Researcher: A cysteine sits on a strand of this site, just past a loop bearing a lysine and a serine. The target is a YdhG-like domain-containing protein, and the binder is a 65-residue minibinder.

Target sequence: MTMFAKVPDEYIEKLPEERKAAVSKLRETIKSNLPKGFEECINYKMIGFVVPHSLHPDGYHCDPKLPLPFINIASQKKFIALYHMGIYSNKALLDWFVAEYPRHVNTKLDMGKSCIRFKNINKIPYTLIAKLCQKMTPQDWITLYEQNIKNHEK

Starting design: MTRKEKLALILDIVEHKGRKALEEYISGLSEDNRDIIMDLYDVYKMGNFAPRFIAEDILDIVERD

Predicted complex (target, then binder):
Amino acid sequence: MTMFAKVPDEYIEKLPEERKAAVSKLRETIKSNLPKGFEECINYKMIGFVVPHSLHPDGYHCDPKLPLPFINIASQKKFIALYHMGIYSNKALLDWFVAEYPRHVNTKLDMGKSCIRFKNINKIPYTLIAKLCQKMTPQDWITLYEQNIKNHEK
Amino acid sequence: MTRKEKLALILDIVEHKGRKALEEYISGLSEDNRDIIMDLYDVYKMGNFAPRFIAEDILDIVERD
């Protein structure tokens, strides 16, 4: 069994060849469009974009040694996944994303309560994802997380 | 069963009973939906990432099949 990736570049190098371009473009789209203050890392064995302990010292309530997650992306068996933790507690943002989705790609939005799933790697709406990434600062996410997620998970 | 009770059942399977129990619980679902659920389970098992969100997602898939 190979070791898990320690950095995002290594994560991508270990992907199946057919997944590399799509995950790379998704990573760069997110990296280039997030407000300042989020940090890219390997988080939960995925490429992650987190609020560092320097900005949120309590860390993640599920494991305080880890920074607060905001976005993770992963190549999974059947799909590429985008885990955006803030969208589900912001109804206006969620409704906007759902309404915009069909304007960008002709495949049906596959969005659950945990992630957005892209089964067709040629139908990832990078422009819409870029706009989504610009919607929340680290402070916006900390506020939403403290109010709606940290205190409501059992 | 209420949604809350169904969610608690899914959480119990995922947290305490493991992969085989989940596979049996979902065995009547379409192949595509079973595959999605097992991918979600695998993310959860990597380190307890977003367990409530993942359990909610699994339940929605089970109910929509």

How do they meet?

Modeller: All structures and binding effects here are computed predictions, and none is a laboratory measurement. Binder helix 3 lies along target Q76 to F79 and Y83, the following loop reaches target Y60 and P69, and helix 4 covers target G112 to S114.

Researcher: What does D57R do in helix 4?

Modeller: It is predicted to destabilize the complex severely. Binder D57 hydrogen-bonds to target S114 and forms a salt bridge with target R117, whereas the mutant cannot be placed with confidence. A long, positive side chain probably fits badly near target K113 and R117.

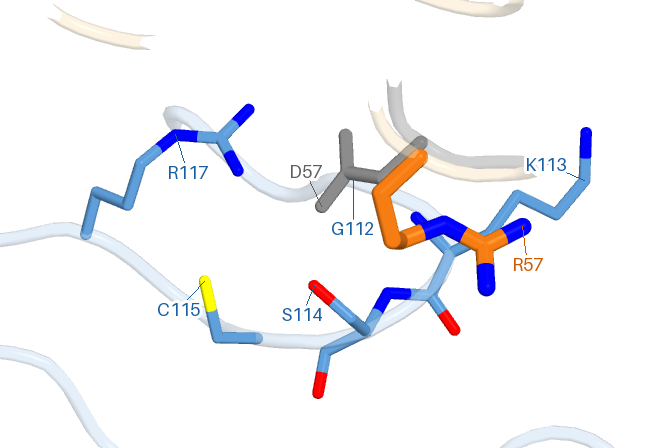
D57R laid onto the earlier pose near target K113, S114 and R117, with the old side chain gray, the new one orange and target residues blue. In every panel, a dashed line is a polar contact in that particular model; the text counts only contacts that most of the models share.

Researcher: And V43N, in helix 3?

Modeller: That mutant ranks lower. Valine packs against target M46 and Y83. Asparagine hydrogen-bonds to target Q76 and Y83 but leaves the methionine, so the polar bonds apparently do not repay the lost nonpolar fit.

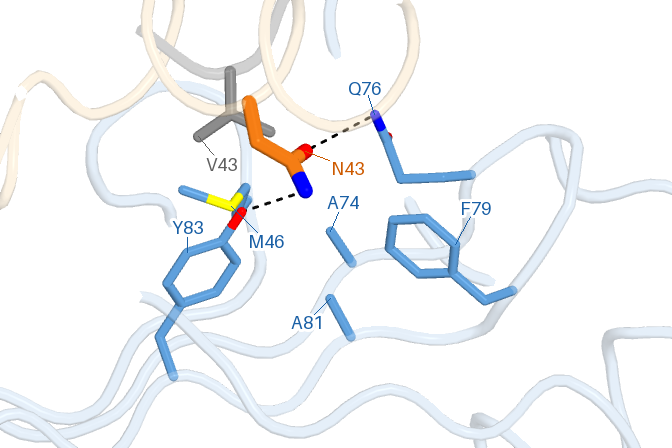
V43N beside target M46, Q76 and Y83.

Researcher: What about K4E, M46A and F53M together?

Modeller: The mutant is a better predicted binder and becomes the working design. Binder position 4, in helix 1, has no lasting target contact either way. A46, in helix 3, keeps target K45 and adds target Y44. M53, in helix 4, retains target M85 and S114 while trading I149 for Y88. No single mutation can be given the credit.

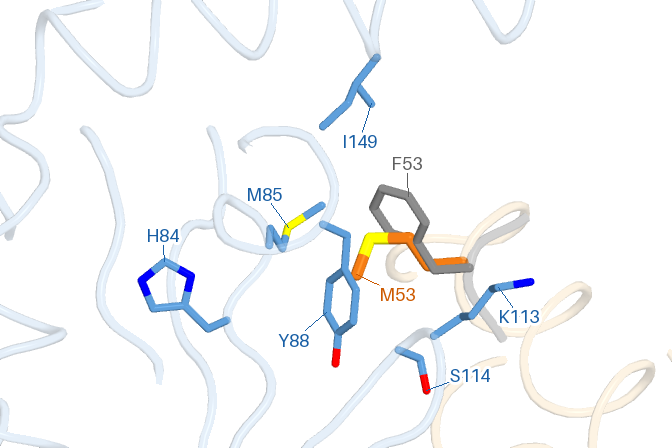
F53M among target M85, Y88, S114 and I149.

Researcher: How does D39N fare in helix 3?

Modeller: It ranks far lower. Binder D39 rests against target Q76 and F79 and hydrogen-bonds to the backbone of target K77, but asparagine yields no reliable pose. Their shapes are similar, which suggests that the charge matters beside this lysine-rich loop.

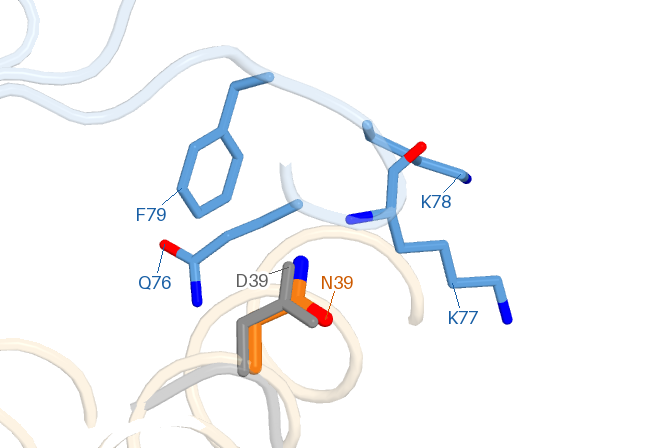
D39N laid onto the earlier pose near target Q76, K77, K78 and F79.

Researcher: Suppose helix 3 takes V43Y, A46M and G47F.

Modeller: The combination underperforms badly in silico. Binder Y43 keeps the valine's partners, and binder M46 keeps target Y44 but loses K45. F47 reaches target Y44, Y60, P69 and M85, where glycine only grazed Y44. The pose shifts and binder D39 loses its backbone bond to target Q76. The added bulk may be excessive, though no mutation is isolated.

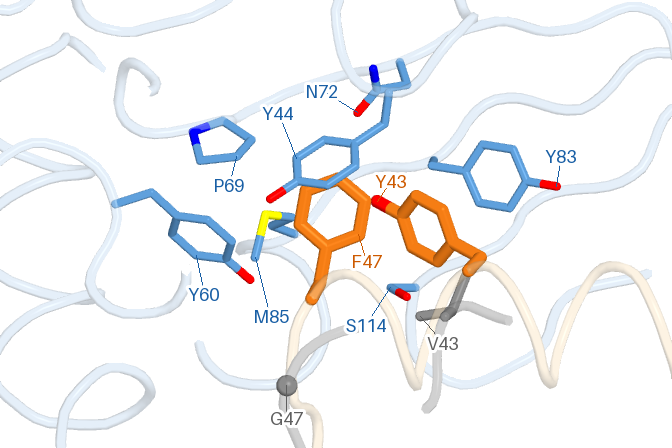
G47F and V43Y near target Y44, Y60, P69 and Y83, with the old binder laid onto the new pose.

Researcher: And V43M, A50L and D57N?

Modeller: That mutant is expected to be a much weaker binder, with no dependable pose. It disturbs V43's packing on target M46 and Y83, the loop where A50's backbone bonds to target Y60, and D57's pairing with target R117. Any of these could be responsible.

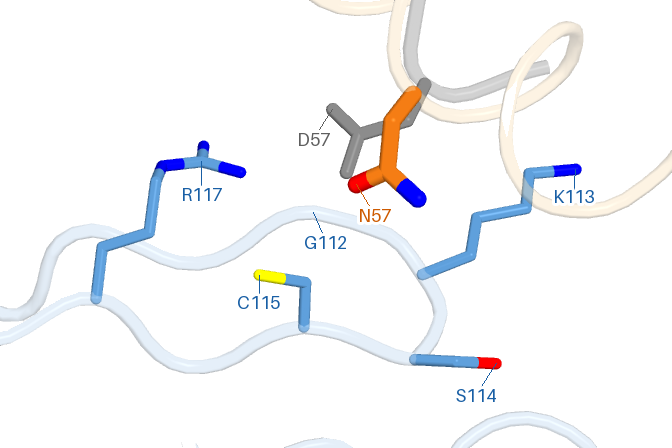
D57N near target K113, S114 and R117.

Researcher: What happens with G47M alone?

Modeller: It is predicted to stabilize the complex and is carried forward. Methionine packs against target Y44 and P69, apparently filling room that glycine left empty, and its backbone hydrogen-bonds to target Y60. The pose shifts, bringing binder Y44 against target Y83 and into a hydrogen bond with the backbone of target S114. The gain may come from both changes.

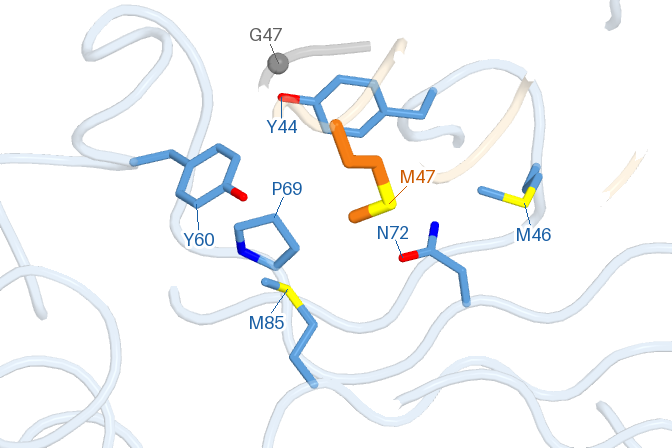
G47M near target Y44, Y60 and P69, with the old binder laid onto the new pose.

Researcher: Then what about Y44E in the binder's helix 3?

Modeller: It ranks about the same, so the working design keeps tyrosine. That residue packs on target Y83, S114 and C115 and hydrogen-bonds to the backbone of the latter two. Glutamate retains only S114, with a hydrogen bond, while binder D39 gains a salt bridge to target K77. These polar contacts may offset the lost ring.

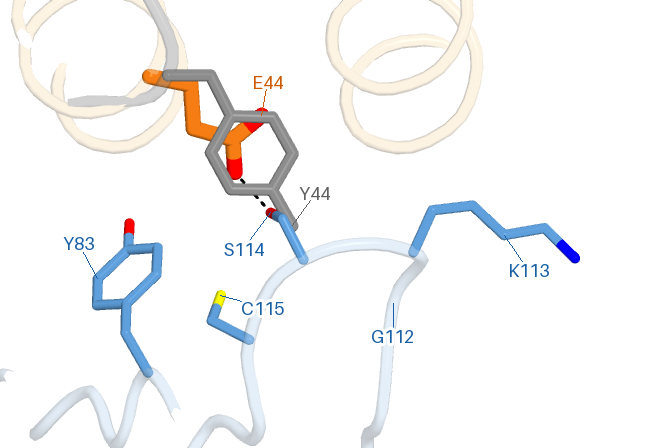
Y44E near target Y83, S114 and C115.

Researcher: And Y44F?

Modeller: It is a far poorer predicted binder. Without the hydroxyl, the ring loses the bonds to target S114 and C115 and makes no lasting contact. Given the result with glutamate, a suitable polar tip seems more important here than an aromatic ring.

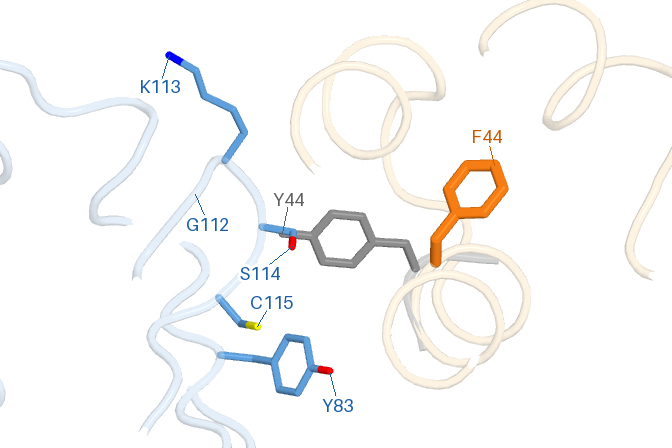
Y44F near target Y83, S114 and C115.

Researcher: How does D57Q compare?

Modeller: It ranks far below the working design. In the current pose, binder D57 packs on target G112 and K113 and forms a salt bridge with the lysine. Glutamine keeps a hydrogen bond to that lysine's backbone but loses the salt bridge, and binder Y44 loses its bonds to target S114 and C115. A short acid probably helps seat this region.

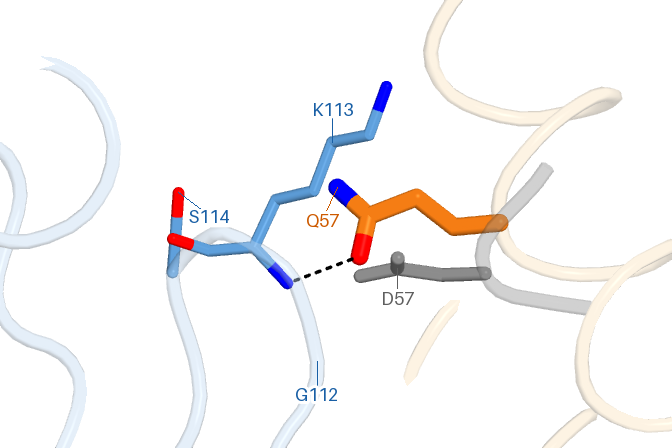
D57Q beside target G112, K113 and S114.

Researcher: What of I36L, A50L and D57K?

Modeller: Together they are predicted to destabilize the complex greatly, and no trustworthy pose emerges. I36, in helix 3, sits against target F79, R117 and K119, while A50 only brushes target E153. Replacing D57 with lysine would put like charges together at target K113, a plausible cause, though the leucines may contribute.

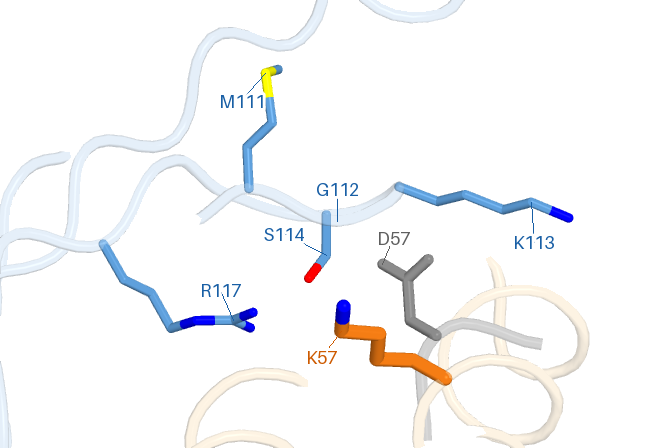
D57K near target G112, K113 and R117.

Researcher: And A50P, in the loop?

Modeller: It outperforms the working design in silico and replaces it. Proline merely grazes target H152, as alanine did E153, so contacts do not explain the gain. It may stiffen the loop in a useful shape.

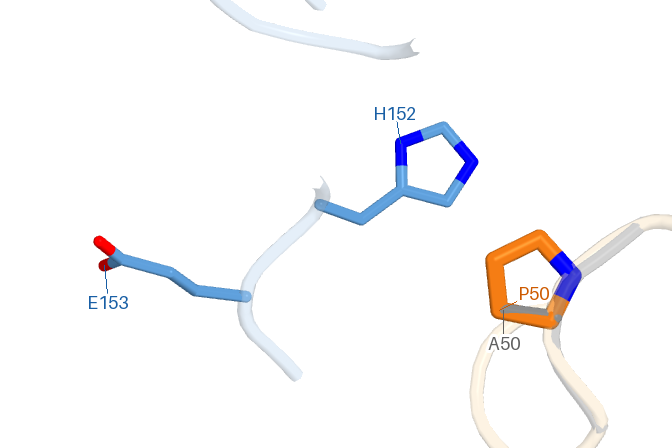
A50P near target H152 and E153.

Researcher: What do Y44F, M47R and R52L do together?

Modeller: The mutant is expected to bind much more weakly. Binder F44 touches target S114 but loses tyrosine's hydrogen bonds. R47 bonds to target N72, giving up methionine's contacts with target P69 and Y60. Position 52, in helix 4, stays without a regular partner. The earlier Y44F result suggests that this mutation could suffice for the drop.

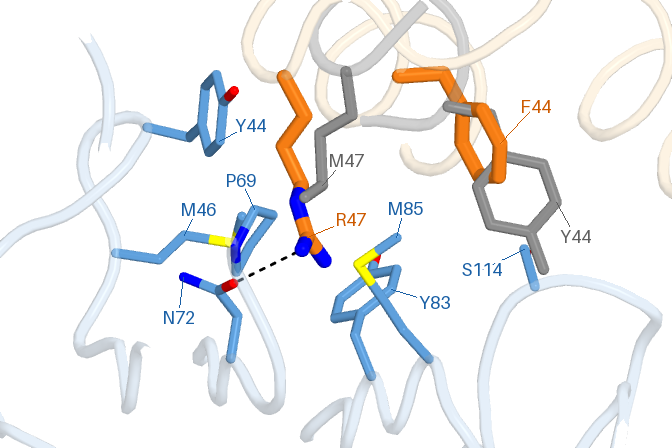
M47R and Y44F near target Y44, P69, N72 and S114.

Researcher: And Y44F alone, now that P50 is present?

Modeller: Again it ranks far lower. The ring packs on target Y83 but makes no hydrogen bonds to target S114 or C115, reinforcing the case for the hydroxyl.

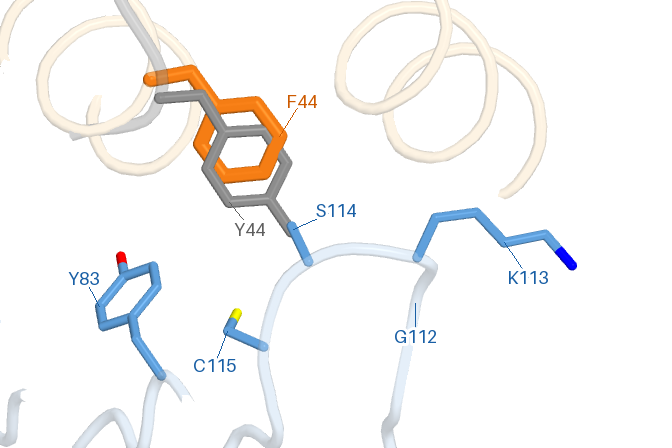
Y44F beside target Y83, S114 and C115.

Researcher: How about Y44W?

Modeller: Tryptophan gives a much poorer predicted binder. It only skims target Y83, K113, S114 and C115. Its larger ring presumably cannot put a polar group where tyrosine bonds to the target backbone.

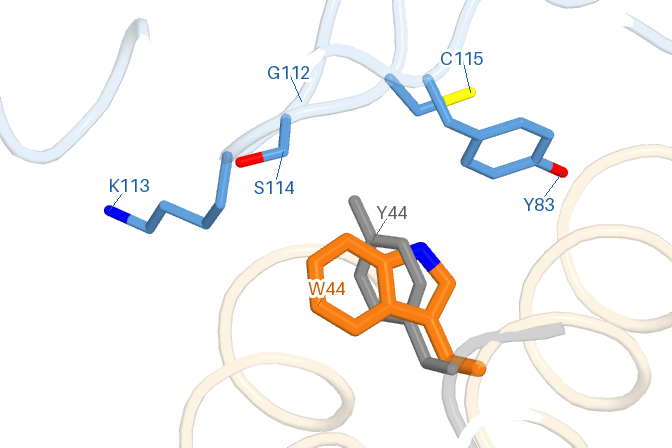
Y44W near target Y83, K113, S114 and C115.

Researcher: What is the effect of D39Y?

Modeller: It underperforms by a wide margin in silico. Tyrosine lies against target Q76 and Y83, abandoning F79 and the backbone bond to K77. The pose shifts and binder V43 leaves target M46, suggesting that the ring displaces helix 3.

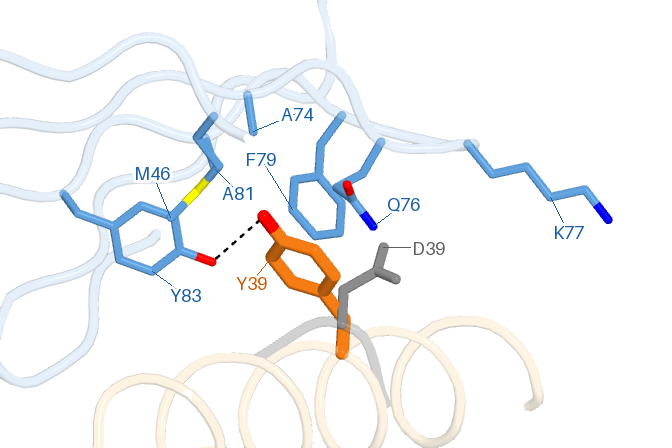
D39Y among target Q76, K77, F79 and Y83.

Researcher: And D39E with P50A and R64K?

Modeller: That mutant ranks much lower. Glutamate keeps the backbone bond to target K77 but loses target F79. Alanine removes the previously favored proline, and K64, in helix 4, lacks arginine's salt bridge to target D110. The longer acid may fit poorly, but its effect cannot be separated from the others.

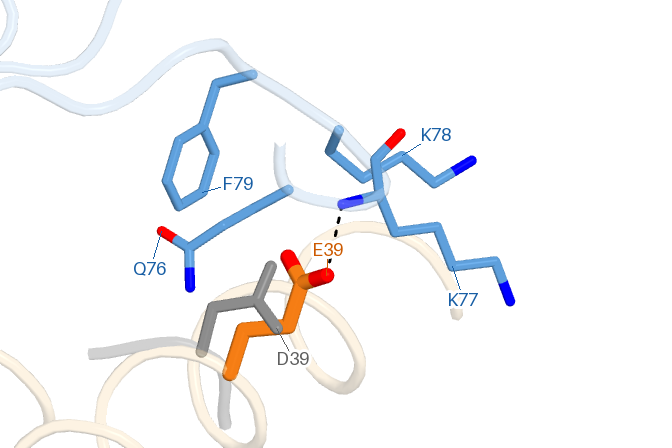
D39E beside target Q76, K77, K78 and F79.

Researcher: What does V43R do?

Modeller: It is predicted to destabilize the complex sharply. Arginine keeps target M46 and Y83 and adds a hydrogen bond to target Q76, but neighboring binder Y44 loses its bonds to target S114 and C115. As with asparagine, reaching Q76 seems a poor exchange for valine's compact fit.

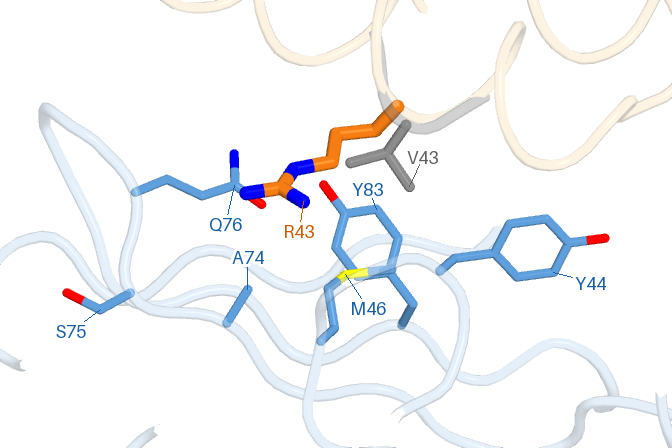
V43R among target M46, Q76 and Y83.

Researcher: And L40Y, in helix 3?

Modeller: It is expected to be a far weaker binder. Leucine lightly touches target Y83 and R117, tyrosine just brushes target C115, and binder Y44 stops packing on that cysteine. Crowding is possible, but such small contact changes hardly explain the drop.

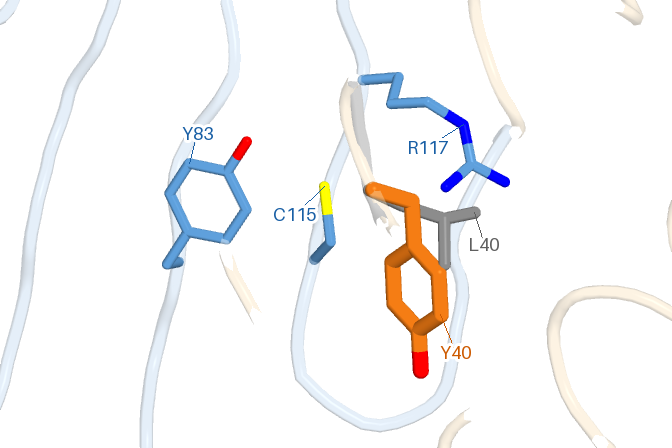
L40Y near target Y83, C115 and R117.

Researcher: Which design comes out best overall?

Modeller: The one carrying K4E, M46A, G47M, A50P and F53M. It ranks far above the start, and its interface is predicted with confidence.

Final design: MTREEKLALILDIVEHKGRKALEEYISGLSEDNRDIIMDLYDVYKAMNFPPRMIAEDILDIVERD

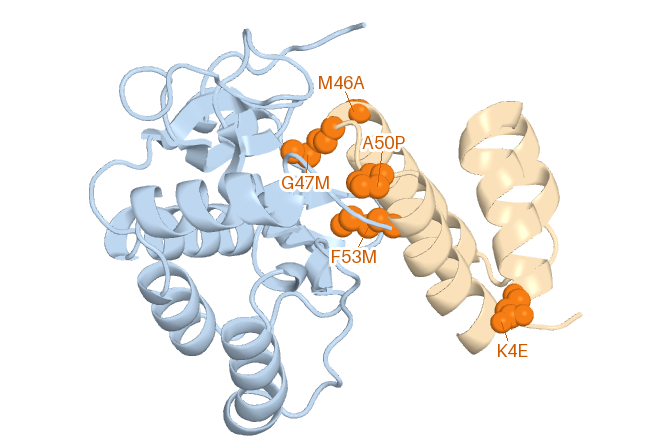
The final complex, with the target pale blue, the binder pale orange and side chains that differ from the start as orange spheres.

Researcher: So what does this target want from a binder?

Modeller: The predictions favor short acids at binder positions 39 and 57, facing the target's K77 and K113 loops. Between them, they favor compact valine at 43 against target M46 and Y83, methionine at 47 against target Y44 and P69, and a polar tip at 44 that reaches target S114, from tyrosine or about equally glutamate. Proline suits loop position 50. Binder E31, D32, D35 and E56 also pair with target lysines, and R64 with target D110, though their individual value is untested.

The changes to avoid are neutralizing either short acid, putting a positive charge at 57, making 43 polar, using phenylalanine or tryptophan at 44, and placing tyrosine at 39 or 40.